# Designing a minibinder against a YdhG-like protein

The target is a YdhG-like domain-containing protein from Fulvivirgaceae.

Target sequence: MKTGIKTADEYLDGLPEDVQVTLEKLRRSIRAAAPKAEEIIRYGIVVFRQGDWLVGFGAFKNHCGFYVMSNSVLKRFEKEVAGYEKATGTIRFPLDKALPAALVKSIVKARMEENEAARVLKEAKASAKKRTAKTSARKKGAKAQK

Starting minibinder: SAELERLAAGDPEMERFMEEMLRLIAQLEIPENKRKFLVGLGVFMEMVKDLPPEIKRRLMRQARRDMRRQIRERRREERRERRQQ

A model of the two together, with the target as the first chain:
Amino acid sequence: MKTGIKTADEYLDGLPEDVQVTLEKLRRSIRAAAPKAEEIIRYGIVVFRQGDWLVGFGAFKNHCGFYVMSNSVLKRFEKEVAGYEKATGTIRFPLDKALPAALVKSIVKARMEENEAARVLKEAKASAKKRTAKTSARKKGAKAQK
Amino acid sequence: SAELERLAAGDPEMERFMEEMLRLIAQLEIPENKRKFLVGLGVFMEMVKDLPPEIKRRLMRQARRDMRRQIRERRREERRERRQQ
Repeated sequence: MKTGIKTADEYLDGLPEDVQVTLEKLRRSIRAAAPKAEEIIRYGIVVFRQGDWLVGFGAFKNHCGFYVMSNSVLKRFEKEVAGYEKATGTIRFPLDKALPAALVKSIVKARMEENEAARVLKEAKASAKKRTAKTSARKKGAKAQK
Repeated sequence: SAELERLAAGDPEMERFMEEMLRLIAQLEIPENKRKFLVGLGVFMEMVKDLPPEIKRRLMRQARRDMRRQIRERRREERRERRQQ
């Protein structure tokens, strides 16, 4: 799987033609929804990162995997993905039948929203702590000058 | 966790790997961080379960190193956040 493959192009070129077509559709949908995400190879599969791991995909003997990396997002789309085999953070789909592009884009955007919400919360906490520390230092400085 | 145990059943190397990863994840204090790492572990085990043994073993070694590094970094972040509270 990871023996000498360094790019998504190399990964896909090594697959049977019908699997290549199926995963190229998934890749295009992911890139359309997350144009700034870094596309790399990790653990022998294609991984998309935008700060943190966003999504990924790979082909296996009897199925493709779309790695959503979030059970919350999978639950949010539960009805839309009901016809697919699922596992932790994962949607499995046929080698020769792509996931619907609209569904893929919606899932990727939900993952981006989830990561952004976490980032905004962390920044808000950091700013509040910085403001509190600044207020305390200002009070101490005023006393010392007095 | 029942899903993780099912994935590892009958594969002693995968069972040892799972147990080691769970011990590392247990070192985290913030539940959201634990959940993220548990999802990642489940994705990894599901992904590699049917790979040839030599490839699976190599990927587990890589994942073990990555997890140790990531858990250490996240623990330090958690401790810094607690001291600032």

Every structure and binding outcome described here comes from computational prediction rather than measurement.

## Step 1: Positions 35 and 63

The binder receives two replacements: R to E at position 35 in helix 3, and A to F at position 63 in helix 4. R35 has no lasting contact with the target, while A63 rests against target Y43.

Predicted binding is stronger, and this becomes the working design. E35 also lacks a steady partner, F63 stays against Y43, and binder I55 now reaches target M1. A phenyl ring probably covers the tyrosine better than a methyl group, though either replacement could contribute.

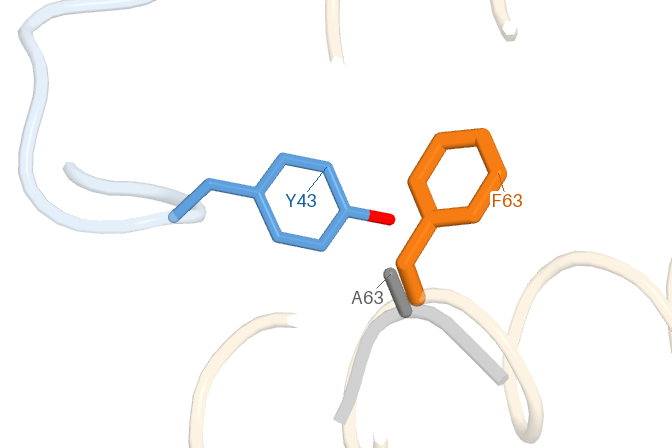
A to F at position 63 beside target Y43, with the old side chain gray, the new one orange and the target blue. Here and below, any dashes link polar atoms that lie close in one sampled model; the text goes by what most predictions agree on, which may be fewer bonds.

## Step 2: Positions 63 and 84

Helix 4 takes F to A at position 63 and Q to R at position 84. F63 lies against target Y43, and Q84 against target K129.

The pair is expected to reduce affinity sharply and is discarded. A63 still touches Y43, while R84 only grazes target A133. Together with step 1, this suggests that the ring matters, although arginine may also suit this lysine-rich stretch of the target poorly.

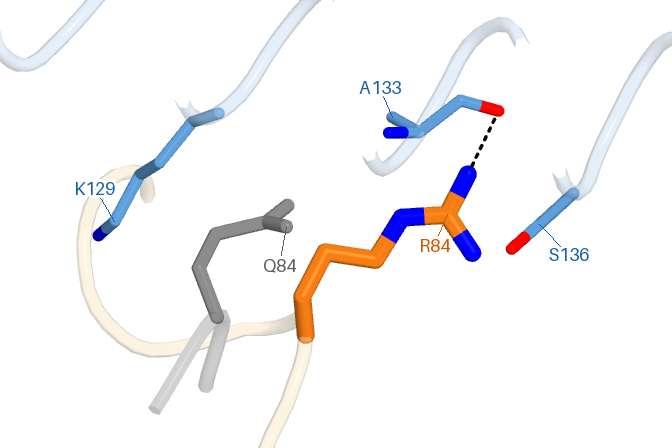
Q to R at position 84, with target K129, A133 and S136.

## Step 3: Positions 39 and 55

This step makes V to I at position 39 and I to V at position 55. V39, in helix 3, contacts target M69 and T88; I55, in helix 4, contacts target M1.

Predicted binding is essentially unchanged, so the working design stays. I39 adds target N71 to its neighbors, while V55 hardly reaches M1. The changes may offset each other, or both may matter little.

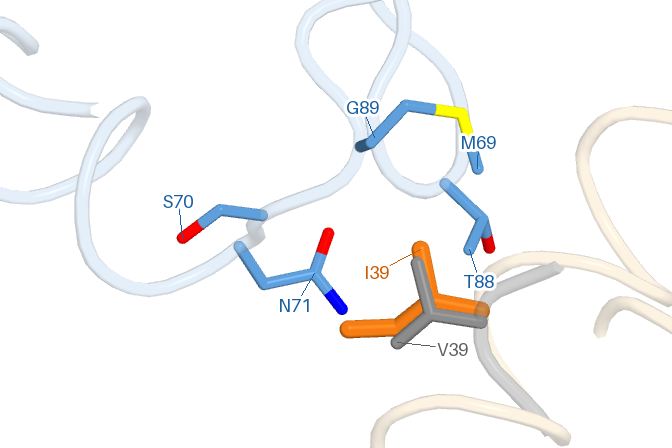
V to I at position 39, near target M69, N71 and T88.

## Step 4: Positions 3 and 77

Two glutamates change: E to D at position 3 in helix 1, and E to T at position 77 in helix 4. E3 hydrogen-bonds to target T88, and E77 forms a salt bridge with target K122.

The result is expected to be a weaker binder and is dropped. D3 only brushes T88, and T77 has no stable partner. Binder V43 and L51 also lose target M69 and F60, respectively. The shorter side chains probably cannot span the gaps that glutamate bridges.

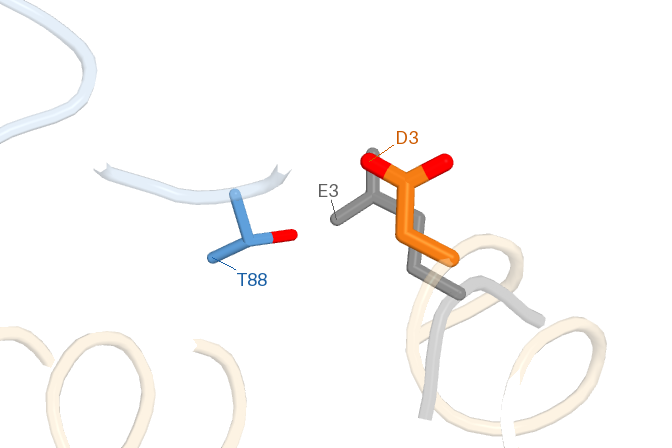
E to D at position 3, beside target T88.

## Step 5: Positions 36 and 51

The replacements are K to Y at position 36 and L to N at position 51. K36, in helix 3, forms a salt bridge with target D52; L51, in the following loop, touches target F60.

Predicted binding is much weaker, and neither is kept. Y36 lies against D52 and hydrogen-bonds to the backbone of target W53. N51 skims target M1, which binder I55 no longer contacts. The new hydrogen bond apparently cannot make up for losing a charge pair and a hydrophobic side chain.

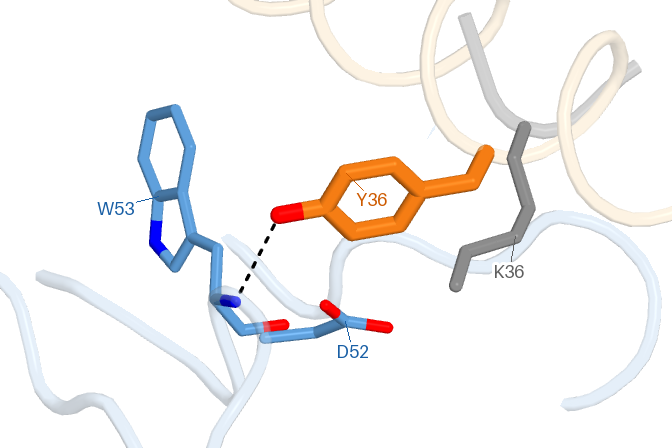
K to Y at position 36, with target D52 and W53.

## Step 6: Positions 50 and 62

Here D to E at position 50 accompanies Q to W at position 62. D50, in the loop, has no regular partner, while Q62, in helix 4, touches target R42 and Y43.

This is expected to reduce affinity greatly, so the working design stands. The binder shifts on the target: E50 meets target K61, and W62 retains only Y43. Binder E3 trades target T88 for R92, binder E35 reaches target S70 and N71, and binder V43 leaves target M69 and G89. The bulky indole may be what displaces the binder.

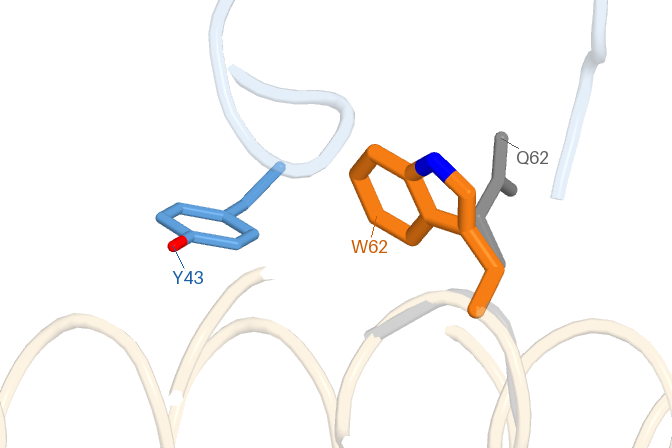
Q to W at position 62 beside target Y43, with the old binder overlaid on the new pose.

## Step 7: Positions 46 and 47

Helix 3 receives E to D at position 46 and M to I at position 47. E46 touches target A87 and pairs with target R92. M47 sits among target Y43, I45, F60 and Y67.

The pair is expected to enhance affinity, and both enter the working design. D46 keeps the salt bridge but leaves A87, which binder E3 now touches. I47 retains I45, F60 and Y67, while binder L51 loses F60. The contacts alone do not explain the gain; perhaps these less flexible side chains give up less freedom on binding.

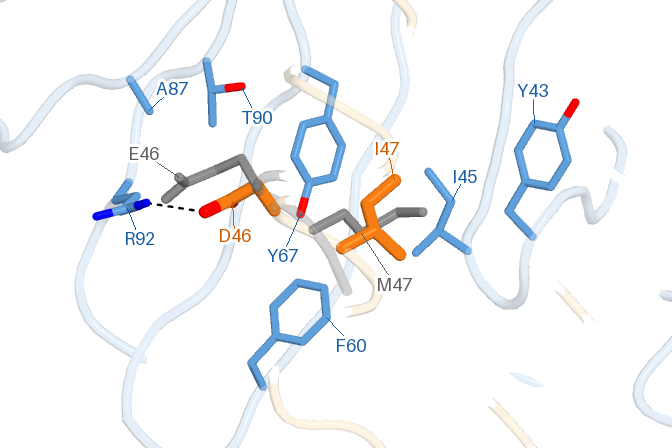
M to I at position 47 and E to D at position 46, with target I45, F60, Y67 and R92.

## Step 8: Positions 3 and 44

This step combines E to F at position 3 with F to Y at position 44. E3 touches target A87 and hydrogen-bonds to the side chain and backbone of target T88. F44, in helix 3, leans on target Y43.

The variant is expected to be a far weaker binder and is set aside. F3 keeps only A87, Y44 stays against Y43, and binder Q62 gains target R42. Phenylalanine's inability to make glutamate's hydrogen bonds is a plausible cause, but the hydroxyl added at 44 may also be costly.

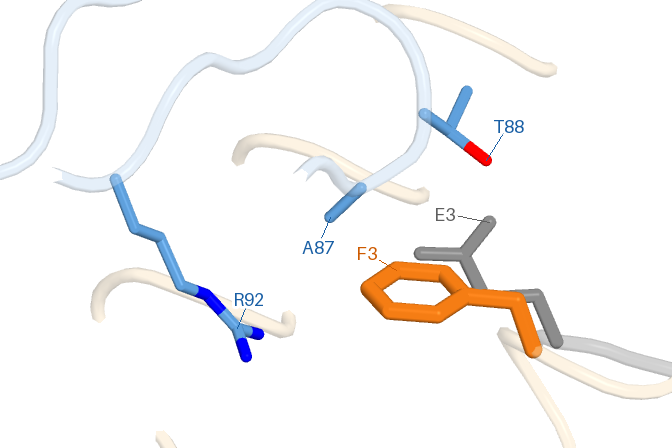
E to F at position 3, with target A87, T88 and R92.

## Step 9: Positions 80 and 81

Late in helix 4 come R to Q at position 80 and E to Q at position 81. R80 has no consistent contact, and E81 forms a salt bridge with target K125.

Predicted affinity holds about level, and neither is adopted. Q80 grazes target K129, Q81 still lies against K125, and binder Q62 picks up target R42. The salt bridge seems dispensable, possibly because water competes for these charges.

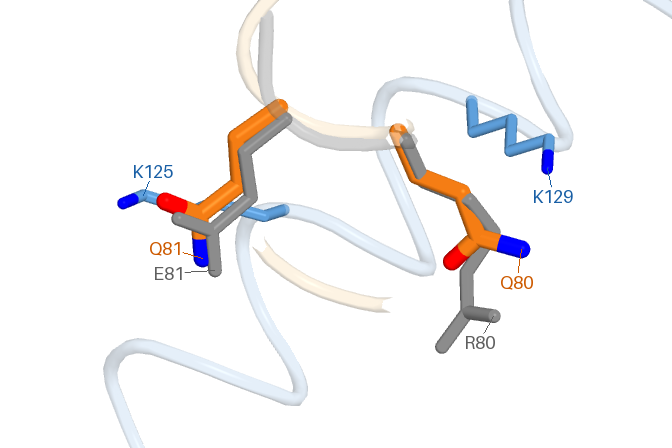
E to Q at position 81 and R to Q at position 80, with target K125 and K129.

## Step 10: Positions 55 and 77

Two side chains shorten: I to V at position 55 and E to D at position 77. I55 lightly touches target M1, and E77 pairs with target K122.

Little changes in predicted binding, so the working design remains. V55 loses regular contact, and D77 only just reaches K122. This salt bridge also appears to add little, which points tentatively to position 3 for the loss in step 4.

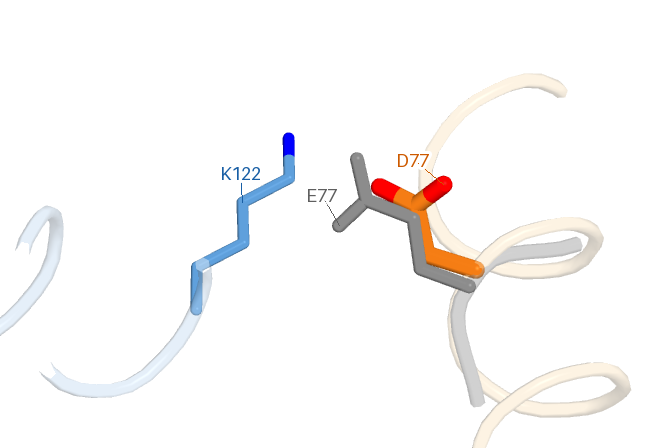
E to D at position 77, beside target K122.

## Step 11: Positions 39 and 44

Helix 3 takes V to A at position 39 and F to L at position 44. V39 contacts target M69 and T88, and F44 contacts target Y43.

Predicted binding is far weaker, and the pair is rejected. L44 still meets Y43, but A39 keeps only M69, and binder E3 sits less snugly against T88. Alanine may be too small to fill the space beside T88, although the two replacements are not tested separately.

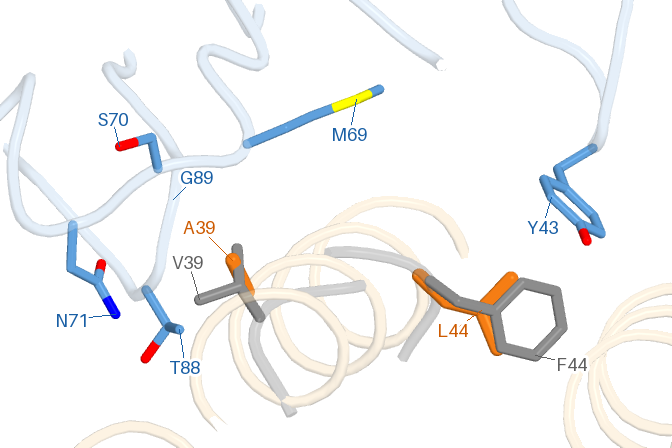
V to A at position 39 and F to L at position 44, with target Y43, M69 and T88.

## Step 12: Positions 44 and 66

F to Y at position 44 now comes with D to A at position 66. F44 rests on target Y43; D66, in helix 4, hydrogen-bonds to that tyrosine and forms a salt bridge with target R42.

These replacements are expected to reduce affinity substantially and are not kept. Y44 holds its contact, but A66 loses both polar interactions, and binder L59 and Q62 come away from Y43. D66 may anchor helix 4 here. However, Y44 is also present in step 8, so it remains a suspect.

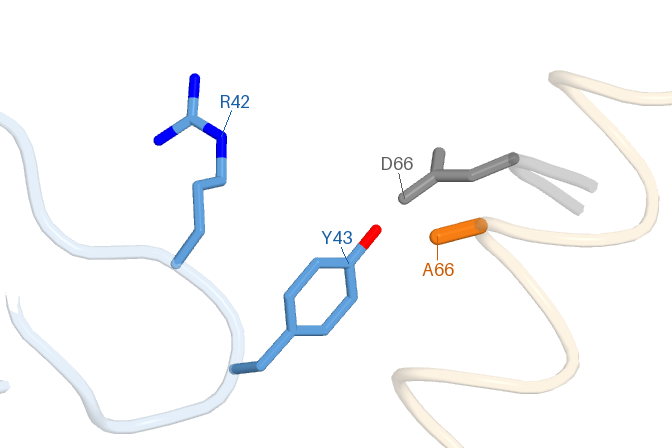
D to A at position 66, with target R42 and Y43.

## Step 13: Positions 42 and 55

The replacements are G to H at position 42 and I to E at position 55. Binder G42, in helix 3, makes no lasting contact, and I55 only brushes target M1.

The result is expected to be a stronger binder and becomes the working design. H42 lies against target T88, E55 against M1, and binder Q62 against target R42. Binder E3 loses its packing with target A87 and T88 but keeps its hydrogen bonds. Histidine may fill space that glycine leaves empty, while glutamate may suit the target's positively charged amino terminus.

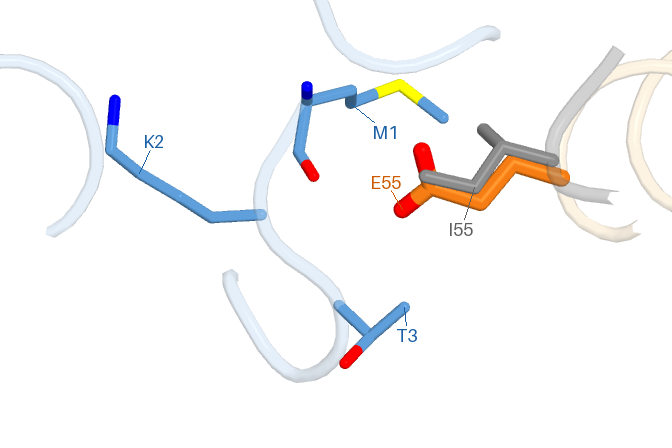
I to E at position 55, with target M1, K2 and T3.

## Step 14: Positions 39 and 43

Two valines in helix 3 change: V to I at position 39 and V to P at position 43. V39 touches target M69 and T88; V43 nestles among target W53, Y67 and M69.

Predicted binding is much weaker, so both valines stay. I39 retains only M69, P43 only Y67, and binder L59 loses target M1. Proline is the likelier cause, since it interrupts a helix's backbone hydrogen bonds and I39 appears tolerated in step 3.

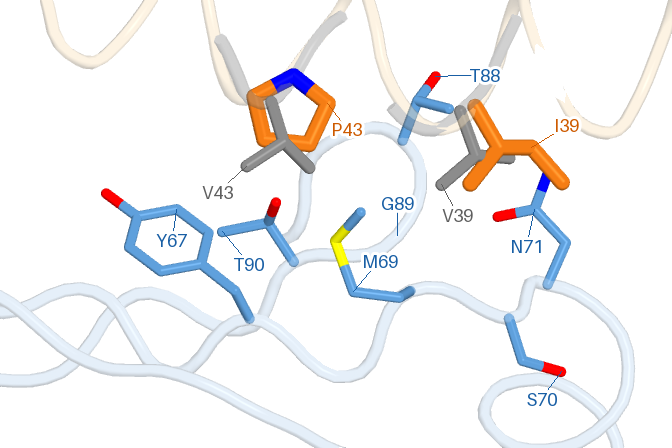
V to P at position 43 and V to I at position 39, with target Y67, M69 and T88.

## Step 15: Positions 3 and 62

This step makes E to Y at position 3 and Q to L at position 62. E3 hydrogen-bonds to target T88, and Q62 contacts target R42 and Y43.

The pair is expected to reduce affinity and is dropped. Y3 touches target A87 and hydrogen-bonds to target R92, while L62 keeps both neighbors. Binder L59 loses target M1, and binder E81 its bridge to target K125. Losing the T88 hydrogen bonds is again a plausible cause, though leucine may contribute.

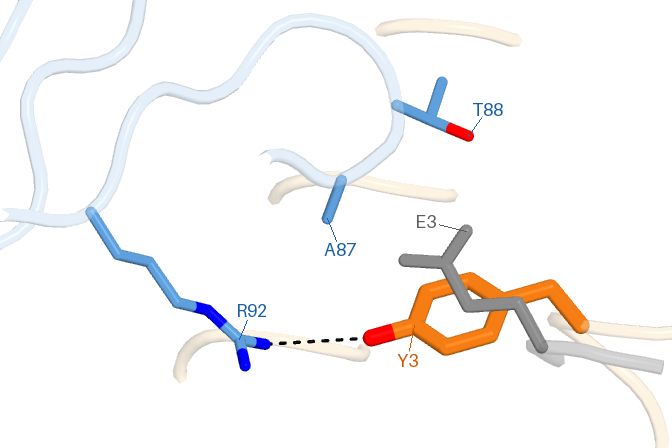
E to Y at position 3, with target A87, T88 and R92.

## Step 16: Positions 55 and 80

Helix 4 receives E to M at position 55 and R to D at position 80. E55 contacts target M1, and R80 sits near the similarly charged target K129.

Expected affinity is about the same, and the working design is retained. M55 keeps M1, though binder L59 loses it, and D80 forms a salt bridge with K129. As in steps 9 and 10, charge pairing here seems to count for little.

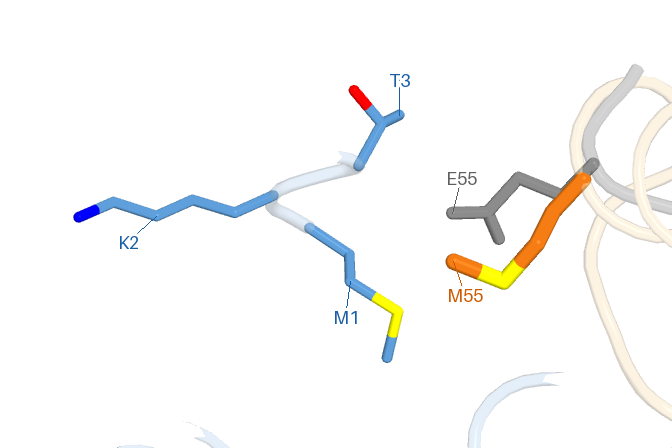
E to M at position 55, with target M1, K2 and T3.

## Step 17: Positions 44 and 59

F to L at position 44 joins L to R at position 59. Both old residues touch target Y43, and L59, in helix 4, also touches target M1.

Predicted binding hardly moves, and neither is carried forward. L44 stays on Y43, R59 contacts target Y43 and G44, and binder Q62 hydrogen-bonds to the Y43 backbone. Leucine thus seems acceptable at 44, implicating A39 in step 11, unless R59 is compensating here.

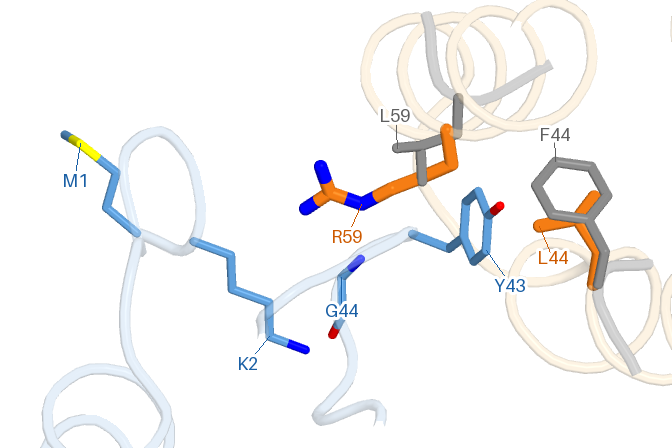
L to R at position 59 and F to L at position 44, with target M1, Y43 and G44.

## Step 18: Positions 43 and 59

The replacements are V to T at position 43 and L to Y at position 59. V43 contacts target W53, Y67 and M69; L59 contacts target M1 and Y43.

This variant is expected to be a weaker binder and is not adopted. T43 keeps only Y67, while Y59 lies against target Y43 and G44, as R59 does in step 17. Threonine resembles valine in shape, so its polar hydroxyl probably suits this hydrophobic patch poorly, though Y59 may share the responsibility.

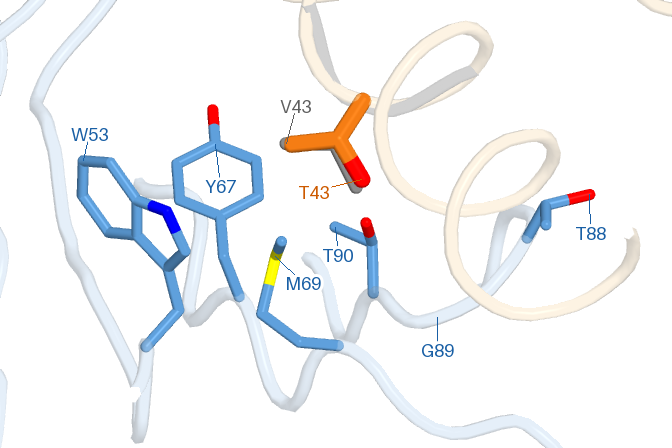
V to T at position 43, with target W53, Y67 and M69.

## The resulting design and what the target wants

The best design carries the replacements from steps 1, 7 and 13, giving E35, H42, D46, I47, E55 and F63. It is expected to be a much stronger binder than the starting design, and its interface is predicted with confidence.

Final sequence: SAELERLAAGDPEMERFMEEMLRLIAQLEIPENKEKFLVGLHVFMDIVKDLPPEEKRRLMRQFRRDMRRQIRERRREERRERRQQ

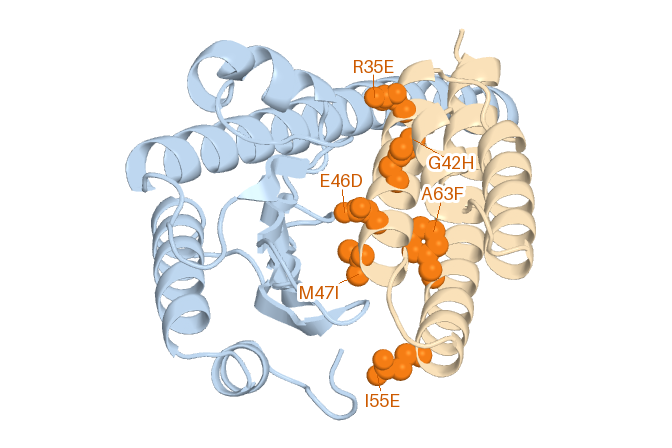
The final complex, with the target pale blue, the binder pale orange and side chains that differ from the start as orange spheres.

Because the replacements come in pairs, preferences at single positions are inferences. The predictions favor branched hydrophobic side chains along binder helix 3: valine or isoleucine at 39 against target M69 and T88, valine at 43 among target W53, Y67 and M69, and isoleucine at 47 against target I45, F60 and Y67. They also favor surrounding target Y43 with phenylalanine at 63 and a nonpolar residue at 44.

Around this core, the favored design places binder E3 and H42 at target T88, and pairs binder K36, D46 and D66 with target D52, R92 and R42, respectively. Binder position 55 accepts varied side chains, and salt bridges from 77, 80 and 81 appear optional.

The predictions argue against alanine at 39 or 63, proline or threonine at 43, tyrosine at 44, asparagine at 51, tryptophan or leucine at 62, and giving up the polar contacts at 3, 36 and 66.